A nanobody against a putative pterin-4-alpha-carbinolamine dehydratase

The surface this nanobody covers is mostly helical, with an acidic patch, a tyrosine and a histidine nearby, and some aliphatic and lysine side chains. It belongs to a putative pterin-4-alpha-carbinolamine dehydratase from unclassified Elusimicrobiota.

Target sequence: MEALKEEEIQEKLRYLPNWKVENNTLVRMQTFPNYLDALEFVYKVGHAAETADHHPDIFMNYKRVTVKYWTHRANGITELDFKMAGIVEKLVTENYHERDAKN

Starting nanobody: QVQLQESGGGLVQAGGSLRLSCTASGRLRFVLYMGWFRQAPGKDREFVAAIDLVVDTTDNAGSVKGRFTISRDNAKNTVYLQMNSLKPEDTAVYYCAAGSSFRRLTLETVDYWGQGTQVTVSS

A model of the two together, with the target as the first chain:
Amino acid sequence: MEALKEEEIQEKLRYLPNWKVENNTLVRMQTFPNYLDALEFVYKVGHAAETADHHPDIFMNYKRVTVKYWTHRANGITELDFKMAGIVEKLVTENYHERDAKN
Amino acid sequence: QVQLQESGGGLVQAGGSLRLSCTASGRLRFVLYMGWFRQAPGKDREFVAAIDLVVDTTDNAGSVKGRFTISRDNAKNTVYLQMNSLKPEDTAVYYCAAGSSFRRLTLETVDYWGQGTQVTVSS
Repeated sequence: MEALKEEEIQEKLRYLPNWKVENNTLVRMQTFPNYLDALEFVYKVGHAAETADHHPDIFMNYKRVTVKYWTHRANGITELDFKMAGIVEKLVTENYHERDAKN
Repeated sequence: QVQLQESGGGLVQAGGSLRLSCTASGRLRFVLYMGWFRQAPGKDREFVAAIDLVVDTTDNAGSVKGRFTISRDNAKNTVYLQMNSLKPEDTAVYYCAAGSSFRRLTLETVDYWGQGTQVTVSS
């Protein structure tokens, strides 16, 4: 599995506007309405990561969660990192935007 | 707690189709898997199919592969079992199951069971 070139990374990031690259790592930060929502998110990200055998760094500060993905053996960002970022993004949009929109 | 309510069972001729539904309610926040088991008279309860609610991957028992399809409607907390090309040996009580473990759904990892719905396939 090869690290993606900068041009490829920037192209793929266009479809993940809530993600950025810091220090050759994909980074996503999300603040949740309450602690249990953040914990549920961490739990489900952890499950997806374990299922894929490709694990992120996860930082949880009360209601704020930061997810970071890169591929150590490729020394960079790979297609698999973007696949995982897509799964993480789907978890945010399916579970919180839809629920928050119901009034 | 989690409550599971099955529907869609009944009597059908061999070669026919049925669709089972299972709606979940209660404390669903940490449920990771839903699926189906079945129990024929005089036999142990056996795995049929499951879906991972986080990544949407599915798993089917070998005996039903290609004939049964599990799917879900996330908005309604409902999973479905589409059963095609039914055979008399598919006759059983079908149970909805749910699990909160990171491990796949097995008899040992199921946390919640439905009441069961009878499926009878006539020759």

All structures and outcomes here are computed predictions, plausible but untested by experiment. Residues are numbered sequentially along each chain, not by an antibody scheme.

At the start, the binder's CDR1 loop runs from target Leu36, Asp37 and Glu40 to Tyr43 and His47. CDR2 covers the region from target His47 to Lys90, and CDR3 also meets target Tyr43 and His47. Each mutant is made from and compared with the reference, meaning the best design so far.

1. Arg29Trp, in CDR1, makes the modelled interaction weaker. The arginine forms salt bridges with target Asp37 and Glu40 and a hydrogen bond to the backbone of Leu36. The mutant cannot be placed reliably on the target, so in this setting tryptophan apparently does not make up for those polar contacts.

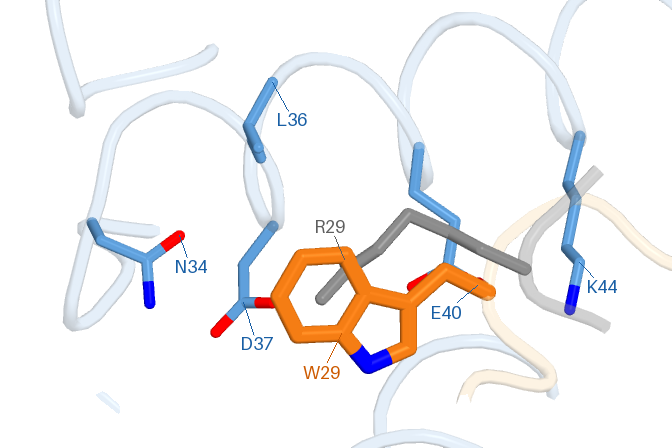
Arg29Trp near target Leu36, Asp37 and Glu40, with the old side chain gray, the new one orange and target residues blue. The close-ups each come from a single predicted structure, whose polar contacts are dashed; the discussion ignores those that don't recur across predictions.

2. Phe30Tyr, next along CDR1, is a predicted loss. The phenylalanine lies against target Glu40 and Tyr43, whereas the mutant's position is uncertain. Tyrosine adds only a hydroxyl, which may lack room or a hydrogen-bonding partner here.

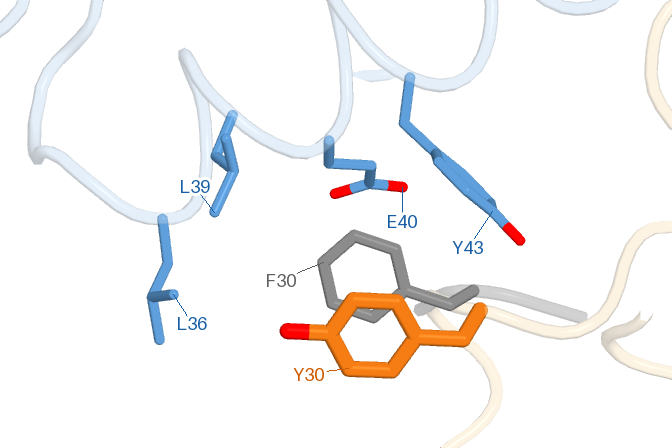
Phe30Tyr laid onto the reference pose, with target Leu36, Leu39, Glu40 and Tyr43.

3. Arg29Asp comes out behind in the prediction. A negative side chain replaces the positive one that pairs with target Asp37 and Glu40. Repulsion is a reasonable inference, although there is no dependable model of the mutant complex to show it.

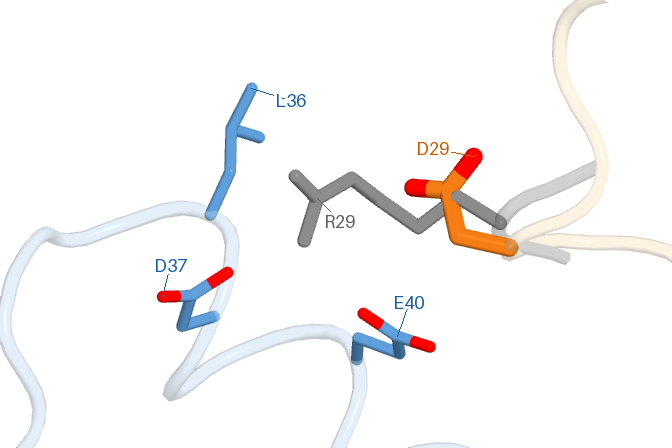
Arg29Asp overlaid on the reference pose beside target Leu36, Asp37 and Glu40.

4. With Arg29Tyr/Phe102Leu, the modelled interaction gets weaker. The binder gives up both the charge facing target Asp37 and Glu40 and the CDR3 ring resting on target Tyr43 and His47. No clear binding arrangement emerges, and the effects of the two replacements cannot be separated.

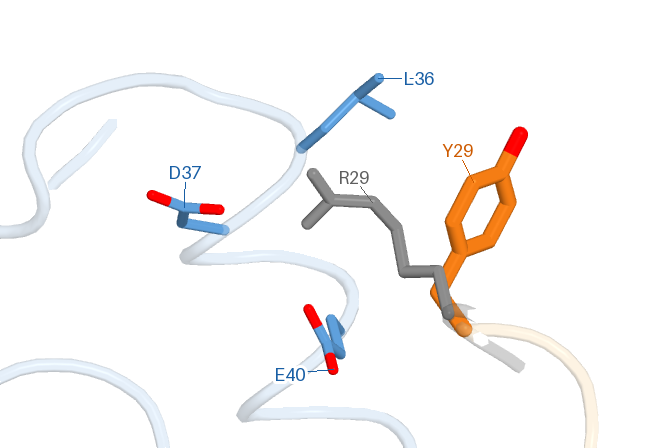
Arg29Tyr on the reference pose, with target Leu36, Asp37 and Glu40.

5. Ser100Asn, in CDR3, leaves the prediction about level. Either residue hydrogen-bonds to target Tyr43 through its own backbone, which probably explains why the exchange of side chains matters little. The starting design remains the reference.

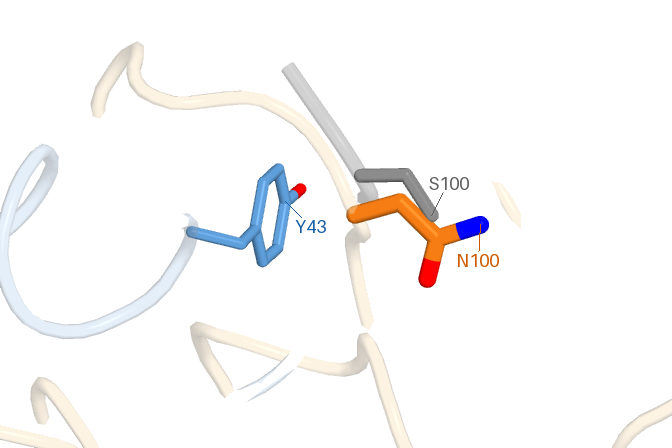
Ser100Asn beside target Tyr43.

6. Val55Leu, in CDR2, brings a predicted gain. Valine touches only Ala48 of the target, while the longer leucine also reaches Thr51 and Ile87, probably covering this largely nonpolar patch more fully. Binder Phe102 also picks up contact with target Glu50. Leu55 is carried forward.

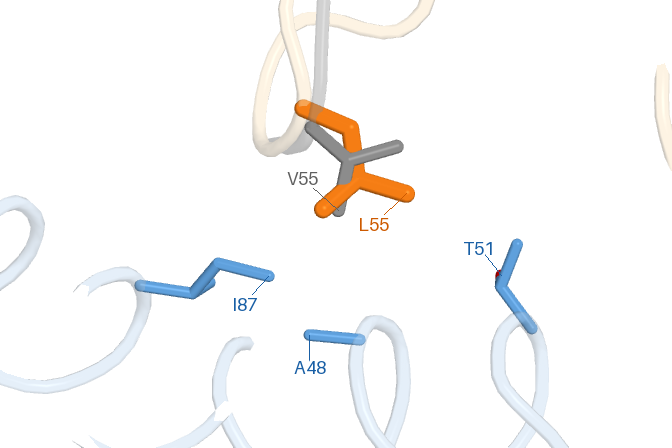
Val55Leu among target Ala48, Thr51 and Ile87.

7. Val54Tyr/Phe102Trp falls far behind in the prediction. In the reference, CDR2's Val54 sits against target Lys44, His47 and Leu91, and binder Phe102 against target Tyr43, Gly46, His47 and Glu50. Both replacements add bulk around that histidine, so crowding is plausible, but the mutant has no reliable placement and neither can be blamed individually.

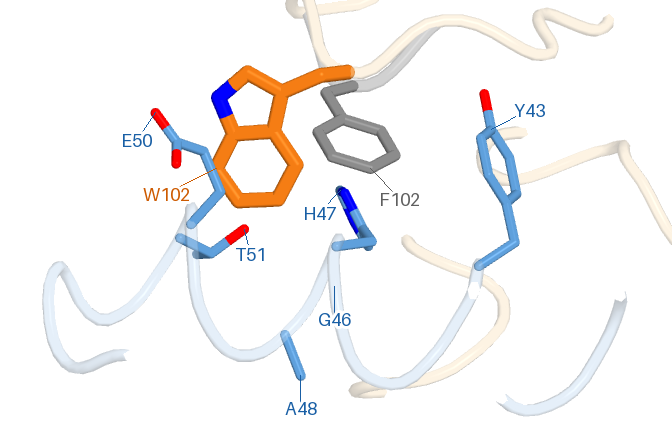
Phe102Trp laid onto the reference pose near target Tyr43, Gly46, His47 and Glu50.

8. Tyr33Phe/Arg103Pro makes the modelled interaction much stronger. Local contacts do not explain this: CDR1 residue 33 rests on target His47 before and after, and CDR3 residue 103 has no lasting contact in either form. Elsewhere, binder Arg27 gains salt bridges to target Asp37 and Glu40, and the backbone of binder Phe30 gains a hydrogen bond to Glu40. Binder Arg29 loses its hydrogen bond to target Leu36, and binder Phe102 leaves target Gly46. The loops may be settling differently, though this mutant alone cannot say which replacement is responsible. Both enter the reference.

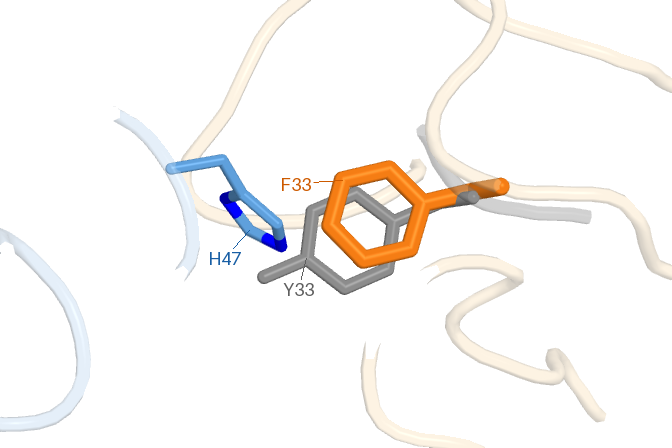
Tyr33Phe beside target His47.

9. Ser101Asn, in CDR3, produces a large predicted loss. Serine only grazes target Tyr43, and asparagine makes no persistent contact. Farther away, binder Arg27 loses its salt bridges and binder Phe30 its backbone hydrogen bond, while the older contacts with target Leu36 and Gly46 return. A residue at the margin thus seems able to influence how another loop sits.

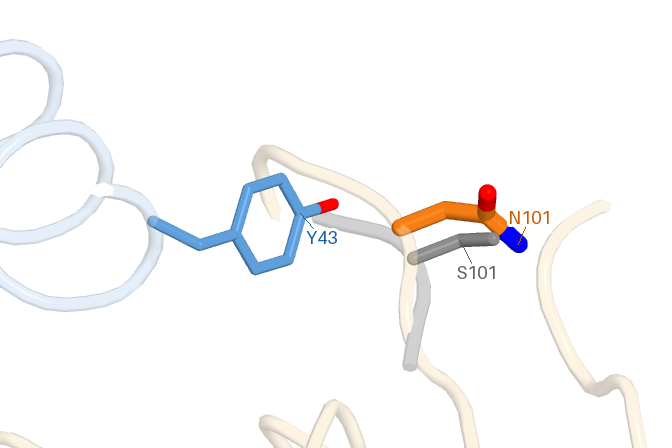
Ser101Asn next to target Tyr43.

10. Phe30Tyr, tried on the current reference, comes out far behind in the prediction. The phenylalanine now nestles against target Leu39, Glu40 and Tyr43, with its backbone bonded to Glu40. The tyrosine version again has no well-defined position, supporting the inference that this site prefers a nonpolar ring.

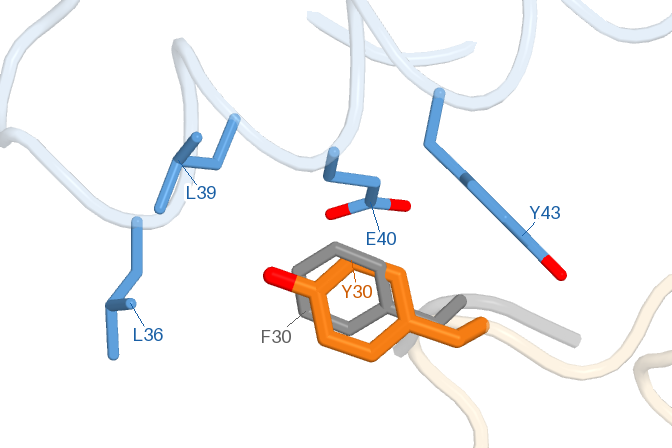
Phe30Tyr with target Leu36, Leu39, Glu40 and Tyr43.

11. Arg27Asn/Arg29Tyr greatly weakens the modelled interaction. In the reference, binder Arg27 pairs with target Asp37 and Glu40, and binder Arg29 with Asp37. The mutant cannot be positioned with confidence, perhaps because CDR1 has no positive charge left to offer the acidic patch.

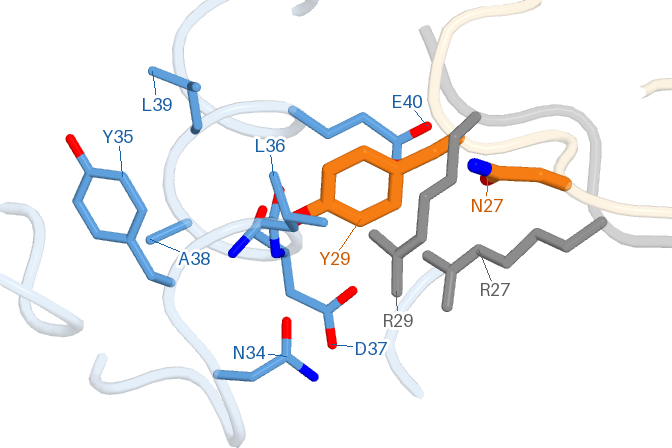
Arg27Asn/Arg29Tyr overlaid on the reference pose near target Leu36, Asp37 and Glu40.

12. For Arg27Tyr/Leu28Trp, both in CDR1, the result is a predicted loss. The salt bridges from position 27 to target Asp37 and Glu40 vanish, and tyrosine finds no stable contact in their place. Tryptophan, like the leucine before it, merely brushes target Glu40. Binder Arg29 gains a hydrogen bond to target Asn34, evidently not enough to compensate. The lost charge is the likelier cause, although it is not tested alone.

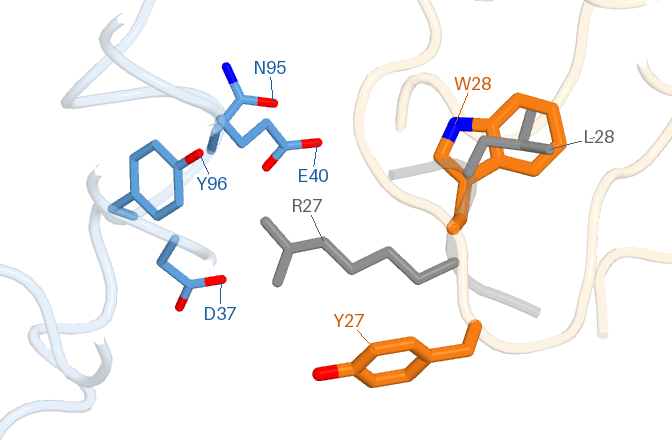
Arg27Tyr/Leu28Trp with target Asp37, Glu40, Asn95 and Tyr96.

13. Arg29Trp, repeated on the current reference, comes out ahead in the prediction. Arginine here offers only a salt bridge to target Asp37, whereas the broad indole spreads over target Leu36, Asp37 and Glu40. Binder Phe30 also gains contact with Leu36. The contrast with mutant 1 suggests that once binder Arg27 serves the acidic patch, position 29 is free to trade charge for packing. Trp29 joins the reference.

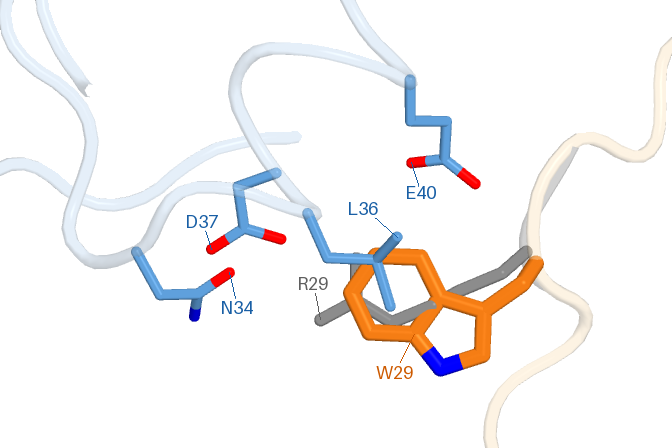
Arg29Trp near target Asn34, Leu36, Asp37 and Glu40.

14. Phe30His/Asp56Gln gives a large predicted loss. A smaller, more polar ring replaces the one lying among target Leu36, Leu39, Glu40 and Tyr43, and CDR2 loses the negative charge that pairs with target Lys90. Either could be costly, and the mutant complex is too uncertain to interpret further.

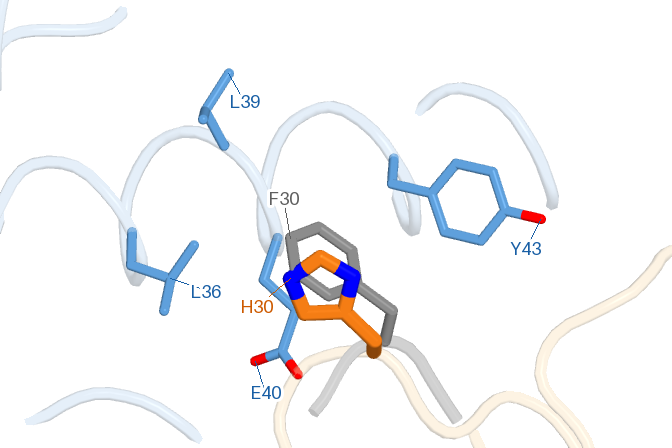
Phe30His on the reference pose, with target Leu36, Leu39, Glu40 and Tyr43.

15. With Phe33Tyr, the modelled interaction gets much weaker. Either ring contacts target His47, and the only contact lost is between binder Phe30 and target Leu36, which hardly explains so large an effect. Because this reverses one replacement from mutant 8 while keeping Pro103, it shows that Phe33 matters in its own right in this design. The hydroxyl may be awkward to accommodate at the interface.

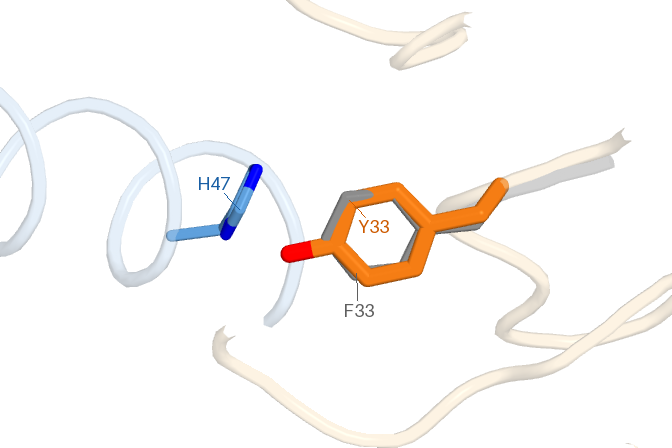
Phe33Tyr beside target His47.

16. Arg27Leu/Asp52Glu lands far behind in the prediction. Leucine cannot form the arginine's salt bridges to target Asp37 and Glu40, and glutamate lengthens a CDR2 side chain that touches and hydrogen-bonds to target His47. No trustworthy arrangement is found for the mutant, and either replacement or both may be responsible.

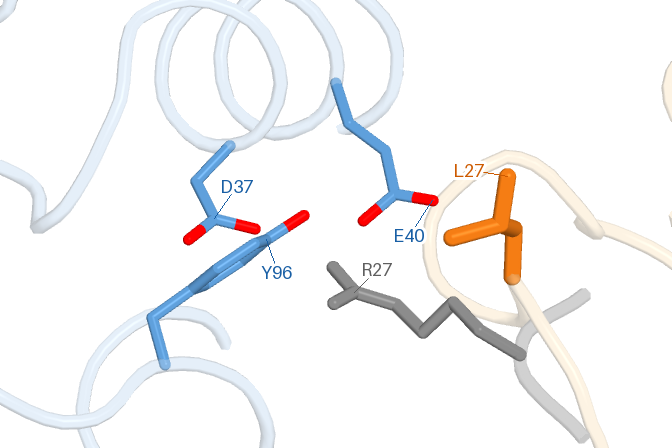
Arg27Leu laid onto the reference pose near target Asp37, Glu40 and Tyr96.

The best design overall is mutant 13, which carries Arg29Trp/Tyr33Phe/Val55Leu/Arg103Pro. It comes out far ahead of the starting nanobody in the prediction, and its interface is modelled with confidence.

Final sequence: QVQLQESGGGLVQAGGSLRLSCTASGRLWFVLFMGWFRQAPGKDREFVAAIDLVLDTTDNAGSVKGRFTISRDNAKNTVYLQMNSLKPEDTAVYYCAAGSSFPRLTLETVDYWGQGTQVTVSS

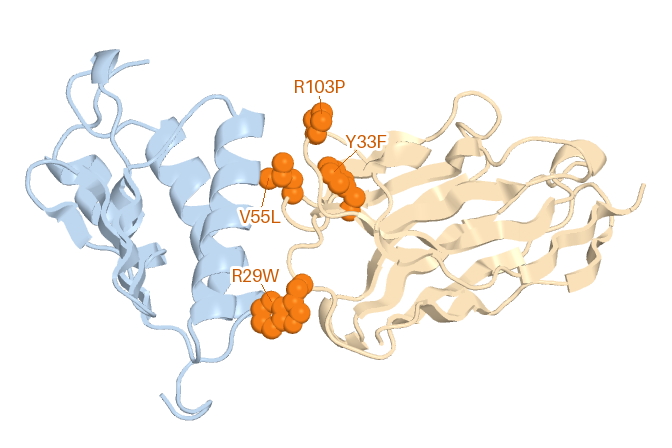
The whole final complex, with the target pale blue, the binder pale orange and the side chains that differ from the start as orange spheres.

For this target, the predictions favor a CDR1 that combines positive charge with aromatic packing. Binder Arg27 pairs with target Asp37 and Glu40, and with that pairing in place, tryptophan is preferred at position 29. Phenylalanine suits binder position 30, against target Leu36, Leu39, Glu40 and Tyr43, and position 33, against target His47.

That histidine is also surrounded by binder Leu32, Asp52, Val54 and Phe102, while binder Asp56 pairs with target Lys90. These are sensible to keep, though none is varied alone. Binder position 55 favors leucine, a nonpolar side chain long enough to reach target Thr51 and Ile87. Position 100 works through its backbone and accepts serine or asparagine, and the separate contribution of Pro103 is unknown.

The predictions argue against tyrosine at binder positions 30 and 33, aspartate at 29 and asparagine at 101. On the less direct evidence of paired replacements, they also discourage removing Arg27 or enlarging positions 54 and 102 together.